Designing a minibinder against a Bacillota Nudix hydrolase domain

A tryptophan on a strand near the N-terminus was the landmark of this site on the target, a Nudix hydrolase domain-containing protein from Bacillota.

Target sequence: MKFWLLNHEATIEDLNKFKFSNKKIGVIAHIENNNGEILLQQRGIKSRDENGLYEYIGGKVDPEDSSFKDAIIREIKEEAGSDLKLEVSDSKGIYHCCKNNVNWIFVIYIVKYIEGEIKIMEPDKCQGYKFCKIDDALNSELVTESCKFLIESIRDNILCM

The binder had 63 residues, arranged as an N-terminal loop and two helices.

Starting sequence: MKLRPGEPMNEEEIKSSLRFFQQQAAIVKEKIKKSSDPKIIKRLEKIYKNALEEIEELKKKLQ

Here is the predicted structure of the unmutated complex.
């Protein structure tokens, strides 16, 4: 698991600088409300692995997405509700992992939840949402280890604003 | 948006990637200088080492 810091909004040109074969691009969001709680998504019943575990909202970047920022906005609204009002940062980092011989490159965003109803838009993939305190998320057996690593990195200003 | 295959890279692409990871290393080095927490410094040093490894591999491709 490798982690890279950015001081600018990521572009496709930046990701083309990685020499990996079989690359796929994802986006993930660390979403906070005004109380400093983070929004986590519980994996759905049809998940083969980590069913019932909590993780960041995210997804695959589509060829039609105009930017990674547009992709994360689209993913959040598709999964958690089309009426959400969000304030999205520039991308903060890149997280690389290899899974099933695929090199996943995730562009990481910090997002402020402003208002709107959180809805389960994809019930086959998602059992629910909750806003949690950071310490509760880090101490939970129900939060994935990769998610905890990123939460710690943001809390410790390693992946900063 | 189109991803380019990761290999082979031409010389211009290698130099562009080298500059990218050199910038990443510089960002992390500045964060290490500003940190006083040994646990955070250790995590930042790991990230710094990852950037140096990419730089080393890219320099070999220029030979």
């Amino acid at each position: 698991m490798k982690f890279w810091l950015l001081n600018h909004e990521a572009t496709i040109e930046d990701l083309n600088k990685f020499k990996f074969s079989n690359k796929k691009i994802g986006v993930i969001a660390h979403i906070e409300n005004n109380n400093g709680e983070i929004l986590l998504q519980q994996r759905g019943i049809k998940s083969r692995d980590e069913n019932g575990l909590y993780e960041y909202i995210g997804g695959k970047v589509d060829p039609e997405d105009s930017s990674f920022k547009d992709a994360i906005i689209r993913e959040i609204k598709e999964e958690a509700g089309s009426d959400l009002k969000l304030e999205v940062s520039d991308s903060k980092g890149i997280y690389h992992c290899c899974k099933n011989n695929v090199n996943w490159i995730f562009v990481i965003y910090i997002v402020k939840y402003i208002e709107g109803e959180i809805k389960i838009m994809e019930p086959d993939k998602c059992q629910g949402y909750k806003f949690c305190k950071i310490d509760d998320a880090l101490n939970s057996e129900l939060v994935t280890e990769s998610c905890k690593f990123l939460i710690e990195s943001i809390r410790d200003n390693i992946l900063c604003m | 948006m189109k991803l380019r295959p990761g290999e082979p890279m031409n010389e211009e692409e290698i130099k562009s990637s080298l500059r990218f990871f050199q910038q990443q290393a510089a960002i992390v080095k500045e964060k290490i200088k500003k940190s006083s927490d040994p646990k955070i410094i250790k995590r930042l040093e790991k990230i710094y080492k990852n950037a140096l490894e990419e730089i080393e591999e890219l320099k070999k491709k220029l030979q």

All structures and binding changes described here were computed, and none was measured at the bench. A script chose the substitutions, making each candidate from the best design so far.

1. F20V+Q23F changed helix 1, where Phe20 lay against target Asp14, Lys17 and Phe18, and Gln23 grazed target Asn7. Introduced into the binder, the pair severely compromised predicted affinity. No reliable pose emerged. Valine may have been too small to cover the ring's footprint, although either substitution could have been responsible.

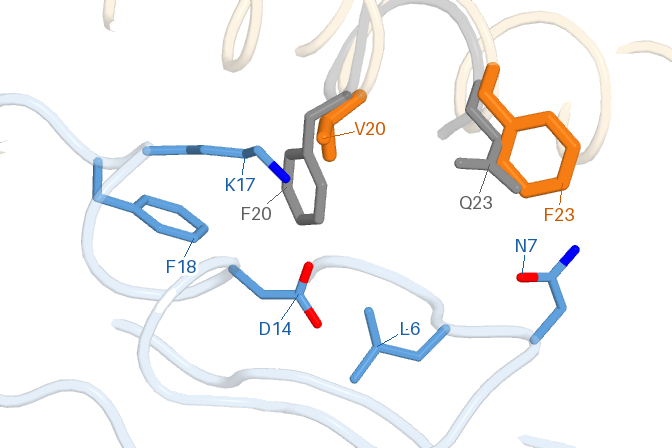
F20V+Q23F laid onto the earlier pose, with old side chains gray, new ones orange, and target Leu6, Asn7, Asp14, Lys17 and Phe18 blue. These views use one predicted model apiece and draw its polar contacts as dashes; the description keeps to bonds found in a majority of the models.

2. N50D+A51L altered helix 2, where Asn50 touched target Lys2 and Trp4, and Ala51 just reached that tryptophan. With these substitutions made, the starting design remained the better predicted binder. Asp50 kept only the lysine, Leu51 met the tryptophan, and binder Glu54 lost contact with it. The bulkier leucine perhaps crowded its neighbours off the indole.

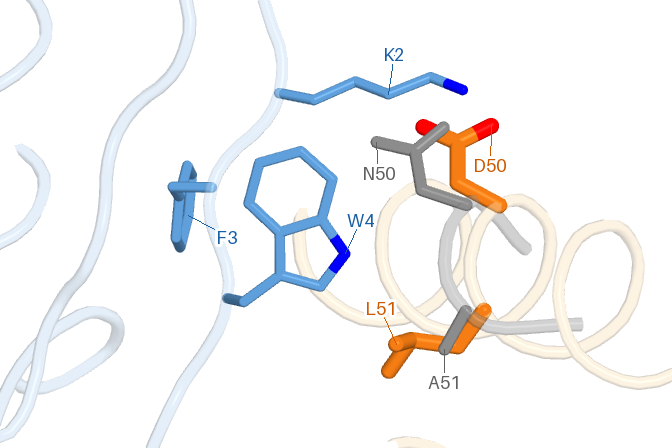
N50D+A51L beside target Lys2, Phe3 and Trp4.

3. I47M+E57A replaced two helix 2 residues: Ile47, resting on target Phe3, and Glu57, salt-bridged to target Lys19. The pair was predicted to benefit binding and was carried forward. Met47 reached both Phe3 and Leu5 of the target, while Ala57 made no lasting contact. Methionine's longer, flexible chain plausibly suited this hydrophobic strand, though its effect was not isolated.

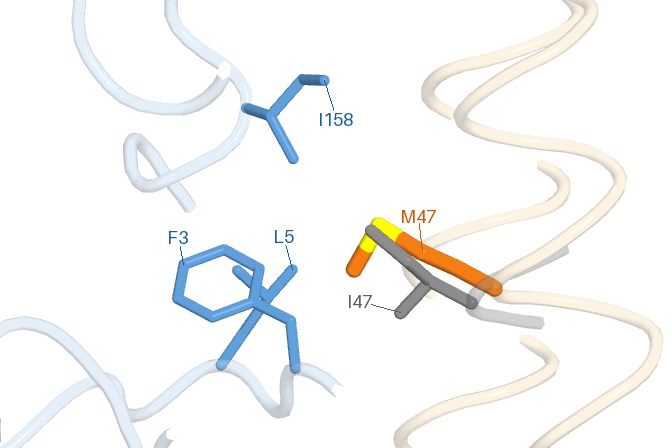
I47M with target Phe3, Leu5 and Ile158.

4. S17Q+R43F involved Ser17 in helix 1, hydrogen-bonded to the backbone of target Lys17, and Arg43 in helix 2, which bonded to target Ser153 and leaned on Ile158. The candidate was expected to keep about the same affinity and was not retained. Gln17 preserved the backbone bond, and Phe43 met target Phe149 and Ile158. The pose shifted, and gains along helix 1 may have offset losses at binder Met1.

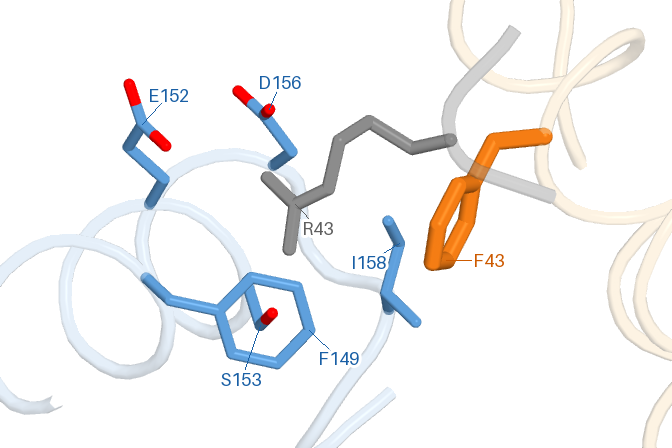
R43F among target Phe149, Ser153, Asp156 and Ile158.

5. M1Q+R43W changed the same arginine along with loop residue Met1, which nestled against target Ile12, Ser67 and Phe68 and made backbone hydrogen bonds with Pro63 and Asp65. In the predictions, it performed worse than the best design so far. Trp43 contacted target Phe149, Ser153 and Ile158, but Gln1 had no steady partner, and binder Leu3 left target Ile12 and Ile25. Loss of the loop's hydrophobic anchor seemed the likelier cause.

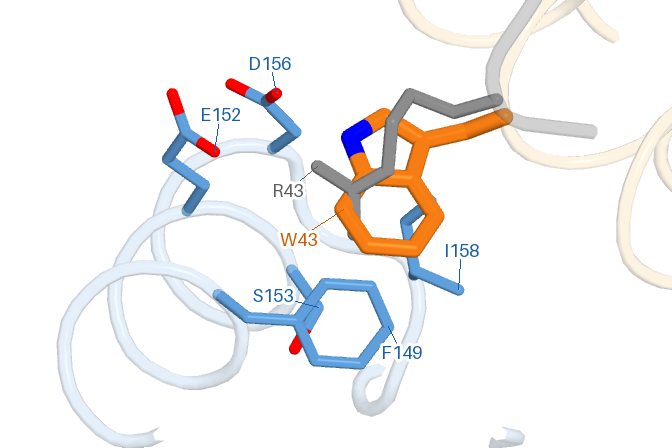
R43W with target Phe149, Ser153 and Ile158.

6. R4D+N50D replaced loop residue Arg4, which brushed target Lys19, and Asn50, against target Lys2 and Trp4. The pair improved modelled binding and was kept. Asp4 made a backbone hydrogen bond to target Asn16, and Asp50 held both earlier contacts. Added negative charge probably suited the target's nearby lysines. The result also cast suspicion on A51L in candidate 2.

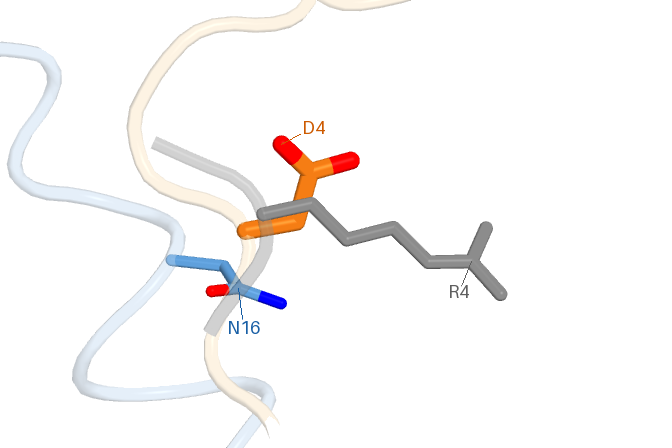
R4D beside target Asn16.

7. Q24M+K31W changed two helix 1 residues touching target Leu5; Gln24 also bonded to that leucine's backbone and lay on target Trp4. Together the substitutions gave a greatly compromised computed affinity. The binder adopted a different pose, with Met24 on target Ile12 and Ile25, and Trp31 around target Asp62 and Asp65 to Phe68. Methionine cannot replace glutamine's hydrogen bond, which may have held the helix in register.

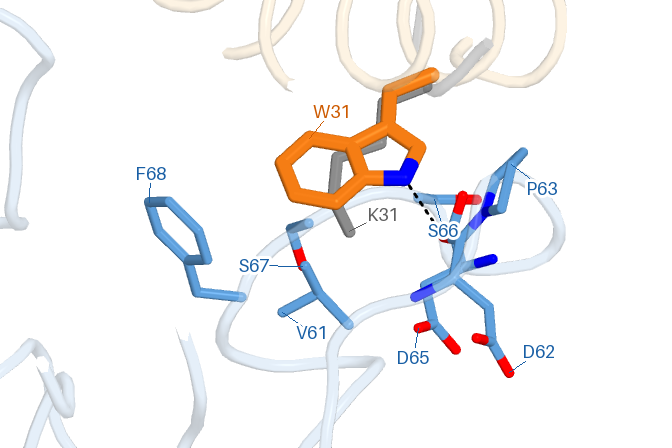
K31W, with the old binder laid onto the new pose, near target Asp62, Asp65, Ser66, Ser67 and Phe68.

8. R43K+E54L altered helix 2, where Arg43 touched target Phe149, Ser153 and Ile158, and Glu54 paired with target Lys2 while resting on Trp4. With these changes, the best design so far remained much the better predicted binder. Lys43 formed salt bridges with target Glu152 and Asp156, but Leu54 scarcely reached the tryptophan. Removing an acid beside the target lysine may have mattered, as may contacts lost from the binder's loop.

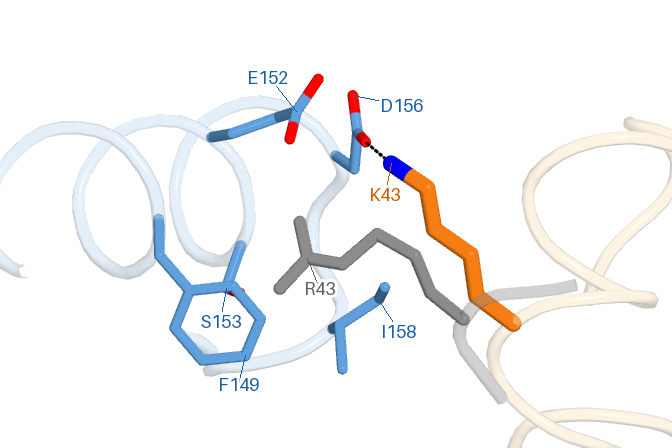
R43K near target Glu152, Ser153, Asp156 and Ile158.

9. S16R lengthened a helix 1 serine that only skimmed target Glu13 and Lys17. It was predicted to be neutral for binding and was set aside. Arg16 made a salt bridge with target Glu13, while binder Ser17 and Arg43 lost some packing. A peripheral ion pair competes with water and probably added little.

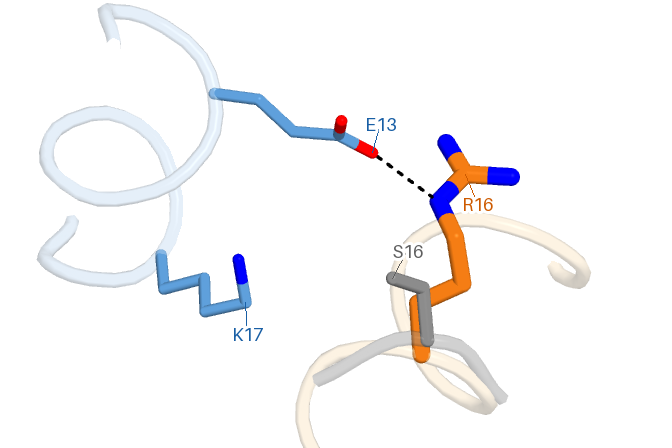
S16R with target Glu13 and Lys17.

10. F21I+Q24E changed helix 1 at Phe21, which sat against target Trp4 and Phe18, and Gln24, the partner of the target's Leu5 backbone. The candidate was expected to lose a great deal of affinity. It could not be placed with confidence. Isoleucine lacks the aromatic face and glutamate the amide hydrogen-bond donor, so either loss might explain this.

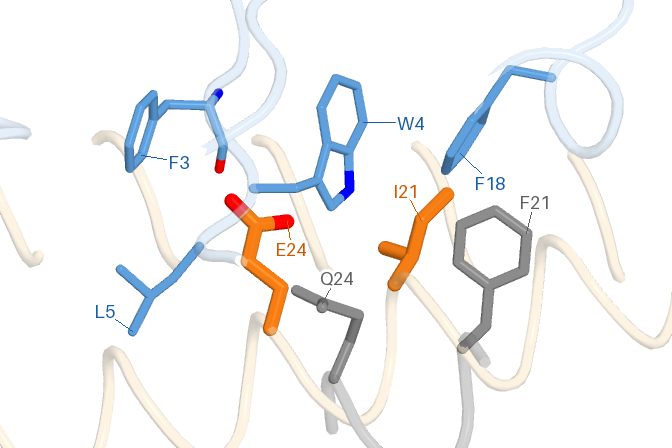
F21I+Q24E beside target Phe3, Trp4, Leu5 and Phe18.

11. M47L+L58A replaced Met47, then touching target Phe3, Leu5 and Ile158, and Leu58, a helix 2 residue without a steady target partner. Its computed binding was on par with the best design so far, which stayed in place. Leu47 kept only the phenylalanine, but binder Ile27 picked up target Leu5 and Asn7, perhaps compensating. The salt bridge from binder Glu54 to target Lys2 also disappeared, suggesting that it was not essential by itself.

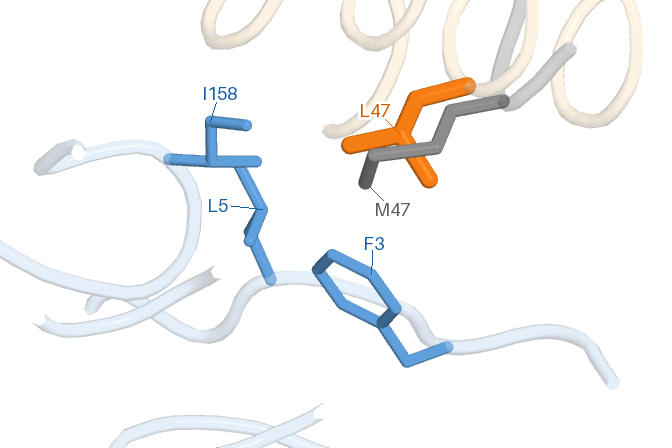
M47L with target Phe3, Leu5 and Ile158.

12. S17D+F21K put charges into helix 1, where Ser17 touched target Lys17 and Phe21 met target Trp4 and Phe18. The pair badly impaired predicted binding. No dependable pose was found. A lysine in that aromatic patch would probably be costly to desolvate, though the aspartate may have contributed.

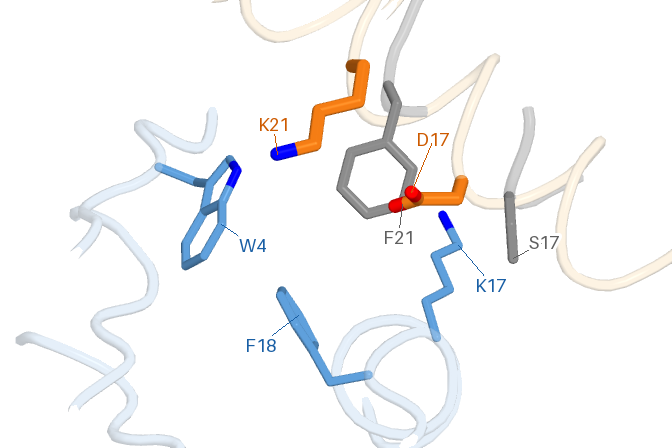
S17D+F21K near target Trp4, Lys17 and Phe18.

13. E7F replaced a loop glutamate that made a backbone hydrogen bond to target Lys19. Introduced alone, it reduced predicted affinity. Phe7 found no stable contact, and binder Met1 slipped from target Asp65 and Ser66. A large hydrophobic group here may have unsettled the loop.

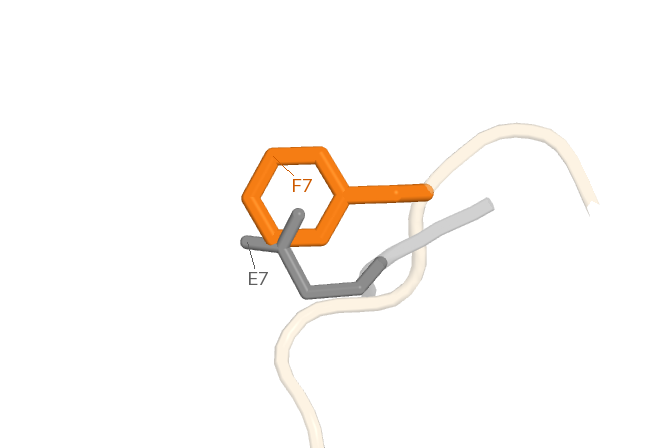
E7F, with no target residue close enough to be drawn.

14. E7D shortened that same glutamate beside target Lys19. The candidate roughly matched the best design so far as a predicted binder and was not adopted. Asp7 only grazed the lysine, without the hydrogen bond. Taken with E7F, this suggested that charge or polarity mattered more than the bond itself.

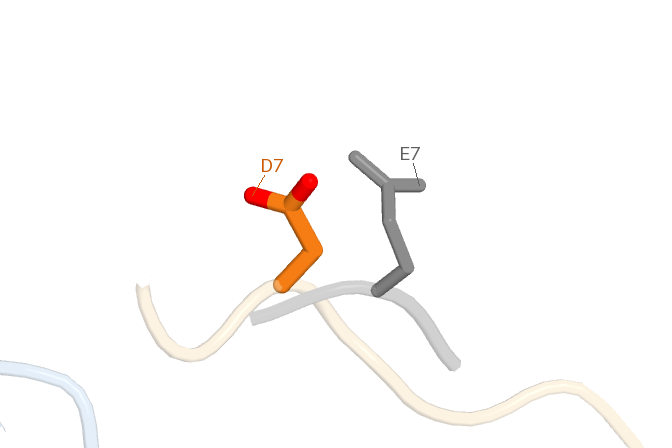
E7D, with no target residue within drawing range.

15. I40Q changed a helix 2 isoleucine lying against target Asp156. Applied to this binder, it was predicted to be beneficial and was carried forward. Gln40 kept the contact and added a hydrogen bond to the aspartate, and an amide probably suited that carboxylate better than a hydrocarbon did. Nearby, binder Arg43 traded its bond to target Ser153 for contact with Glu152, and binder Lys31 moved from target Leu5 to Asn157.

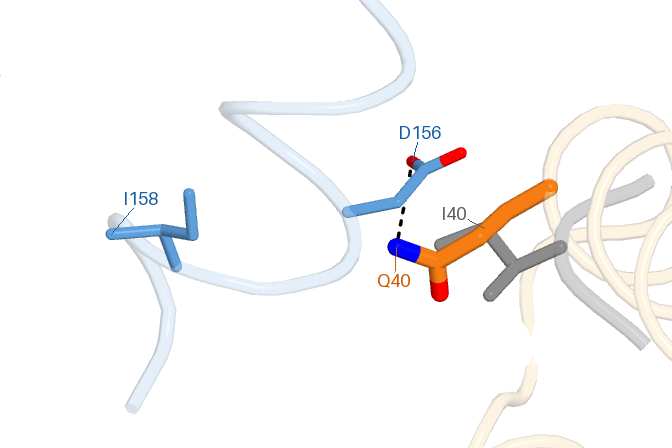
I40Q beside target Asp156 and Ile158.

16. D4H+F21V replaced Asp4, by then salt-bridged to target Lys19, and Phe21, still on target Trp4 and Phe18. The candidate lost much of its modelled affinity, and its placement was uncertain. Every replacement of binder Phe21 had ended this way, which pointed to the ring, although each came with another substitution.

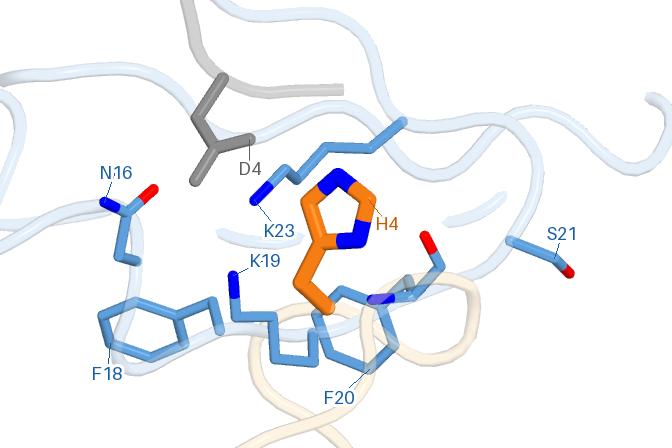
D4H laid onto the earlier pose, near target Asn16, Phe18, Lys19 and Lys23.

17. L3I+M47I changed loop residue Leu3, against target Ile25, Val61 and Phe68, and Met47, against target Phe3 and Asn157. It was computed to perform far worse than the best design so far. Ile3 retained only target Ile25, Ile47 touched target Phe3 and Trp4, and binder Gln40 switched its hydrogen bond to the backbone of target Asp156. Branching close to the backbone may have fitted poorly at either position.

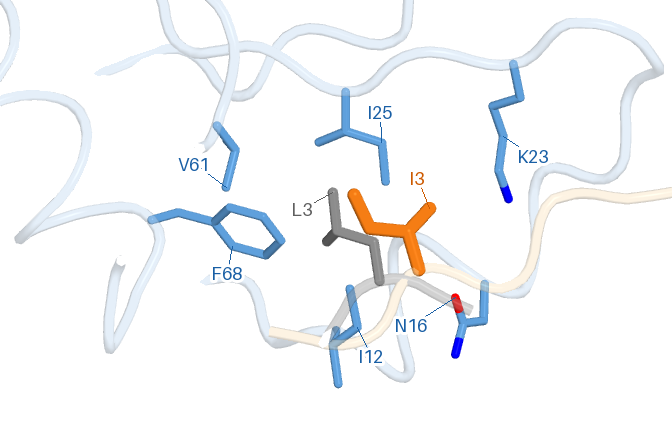
L3I among target Ile12, Ile25, Val61 and Phe68.

18. K31L+R43T replaced Lys31, touching target Asn157, and Arg43, which formed salt bridges with target Glu152 and Asp156 despite the like charge of nearby Arg155. The pair weakened predicted binding. Leu31 met target Met161, and Thr43 hydrogen-bonded to target Asp156. Losing the salt bridges may have hurt in this setting, although candidate 4 had tolerated removal of the arginine.

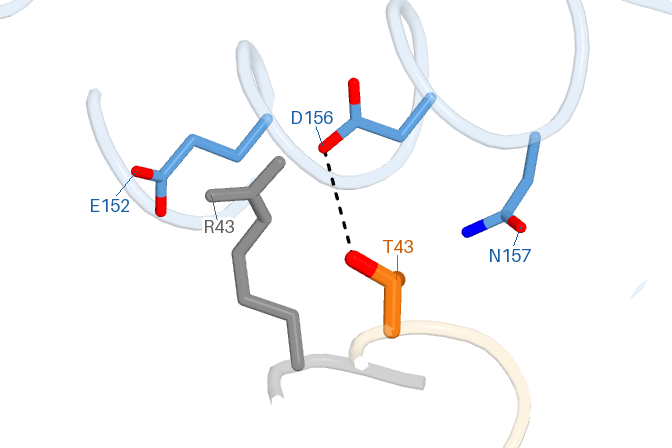
R43T with target Glu152, Asp156 and Asn157.

The best design overall was candidate 15, carrying R4D+I40Q+M47 from I47M, together with N50D+E57A. It was predicted to bind far better than the start, with a confidently modelled interface.

Final sequence: MKLDPGEPMNEEEIKSSLRFFQQQAAIVKEKIKKSSDPKQIKRLEKMYKDALEEIEALKKKLQ

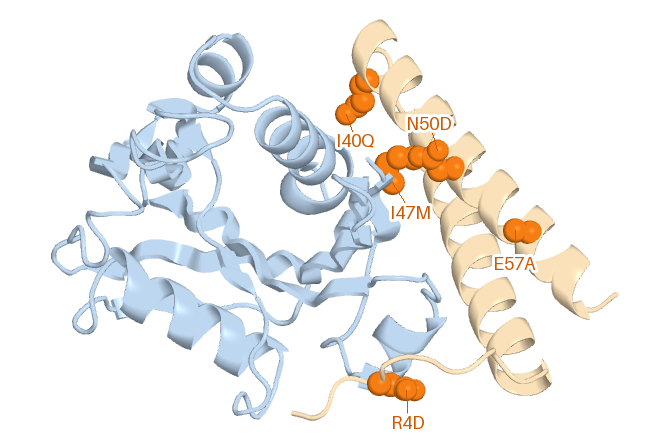
The final complex, with the target pale blue, the binder pale orange, and side chains that differ from the start as orange spheres.

The predictions favored a binder built around target Trp4. On helix 1, that meant aromatic rings at binder positions 20 and 21 and a glutamine at 24 to bond with the target's Leu5 backbone. On helix 2, they favored methionine or leucine at 47 against target Phe3, a small residue at 51, acids at 50 and 54 near target Lys2, and an amide at 40 facing target Asp156. Position 43 appeared more adaptable, though arginine suited the final pose. In the binder's loop, they favored Met1 and Leu3 on the hydrophobic patch around target Phe68, with acids at 4 and 7 near target Lys19.

They disfavored removing the central rings or the amide at 24, a polar residue at 1, phenylalanine at 7, leucine at 51 or 54, and isoleucine at 3 and 47. Of these preferences, only those at 7 and 40 rested on single substitutions; the rest were inferred from paired changes and modelled contacts.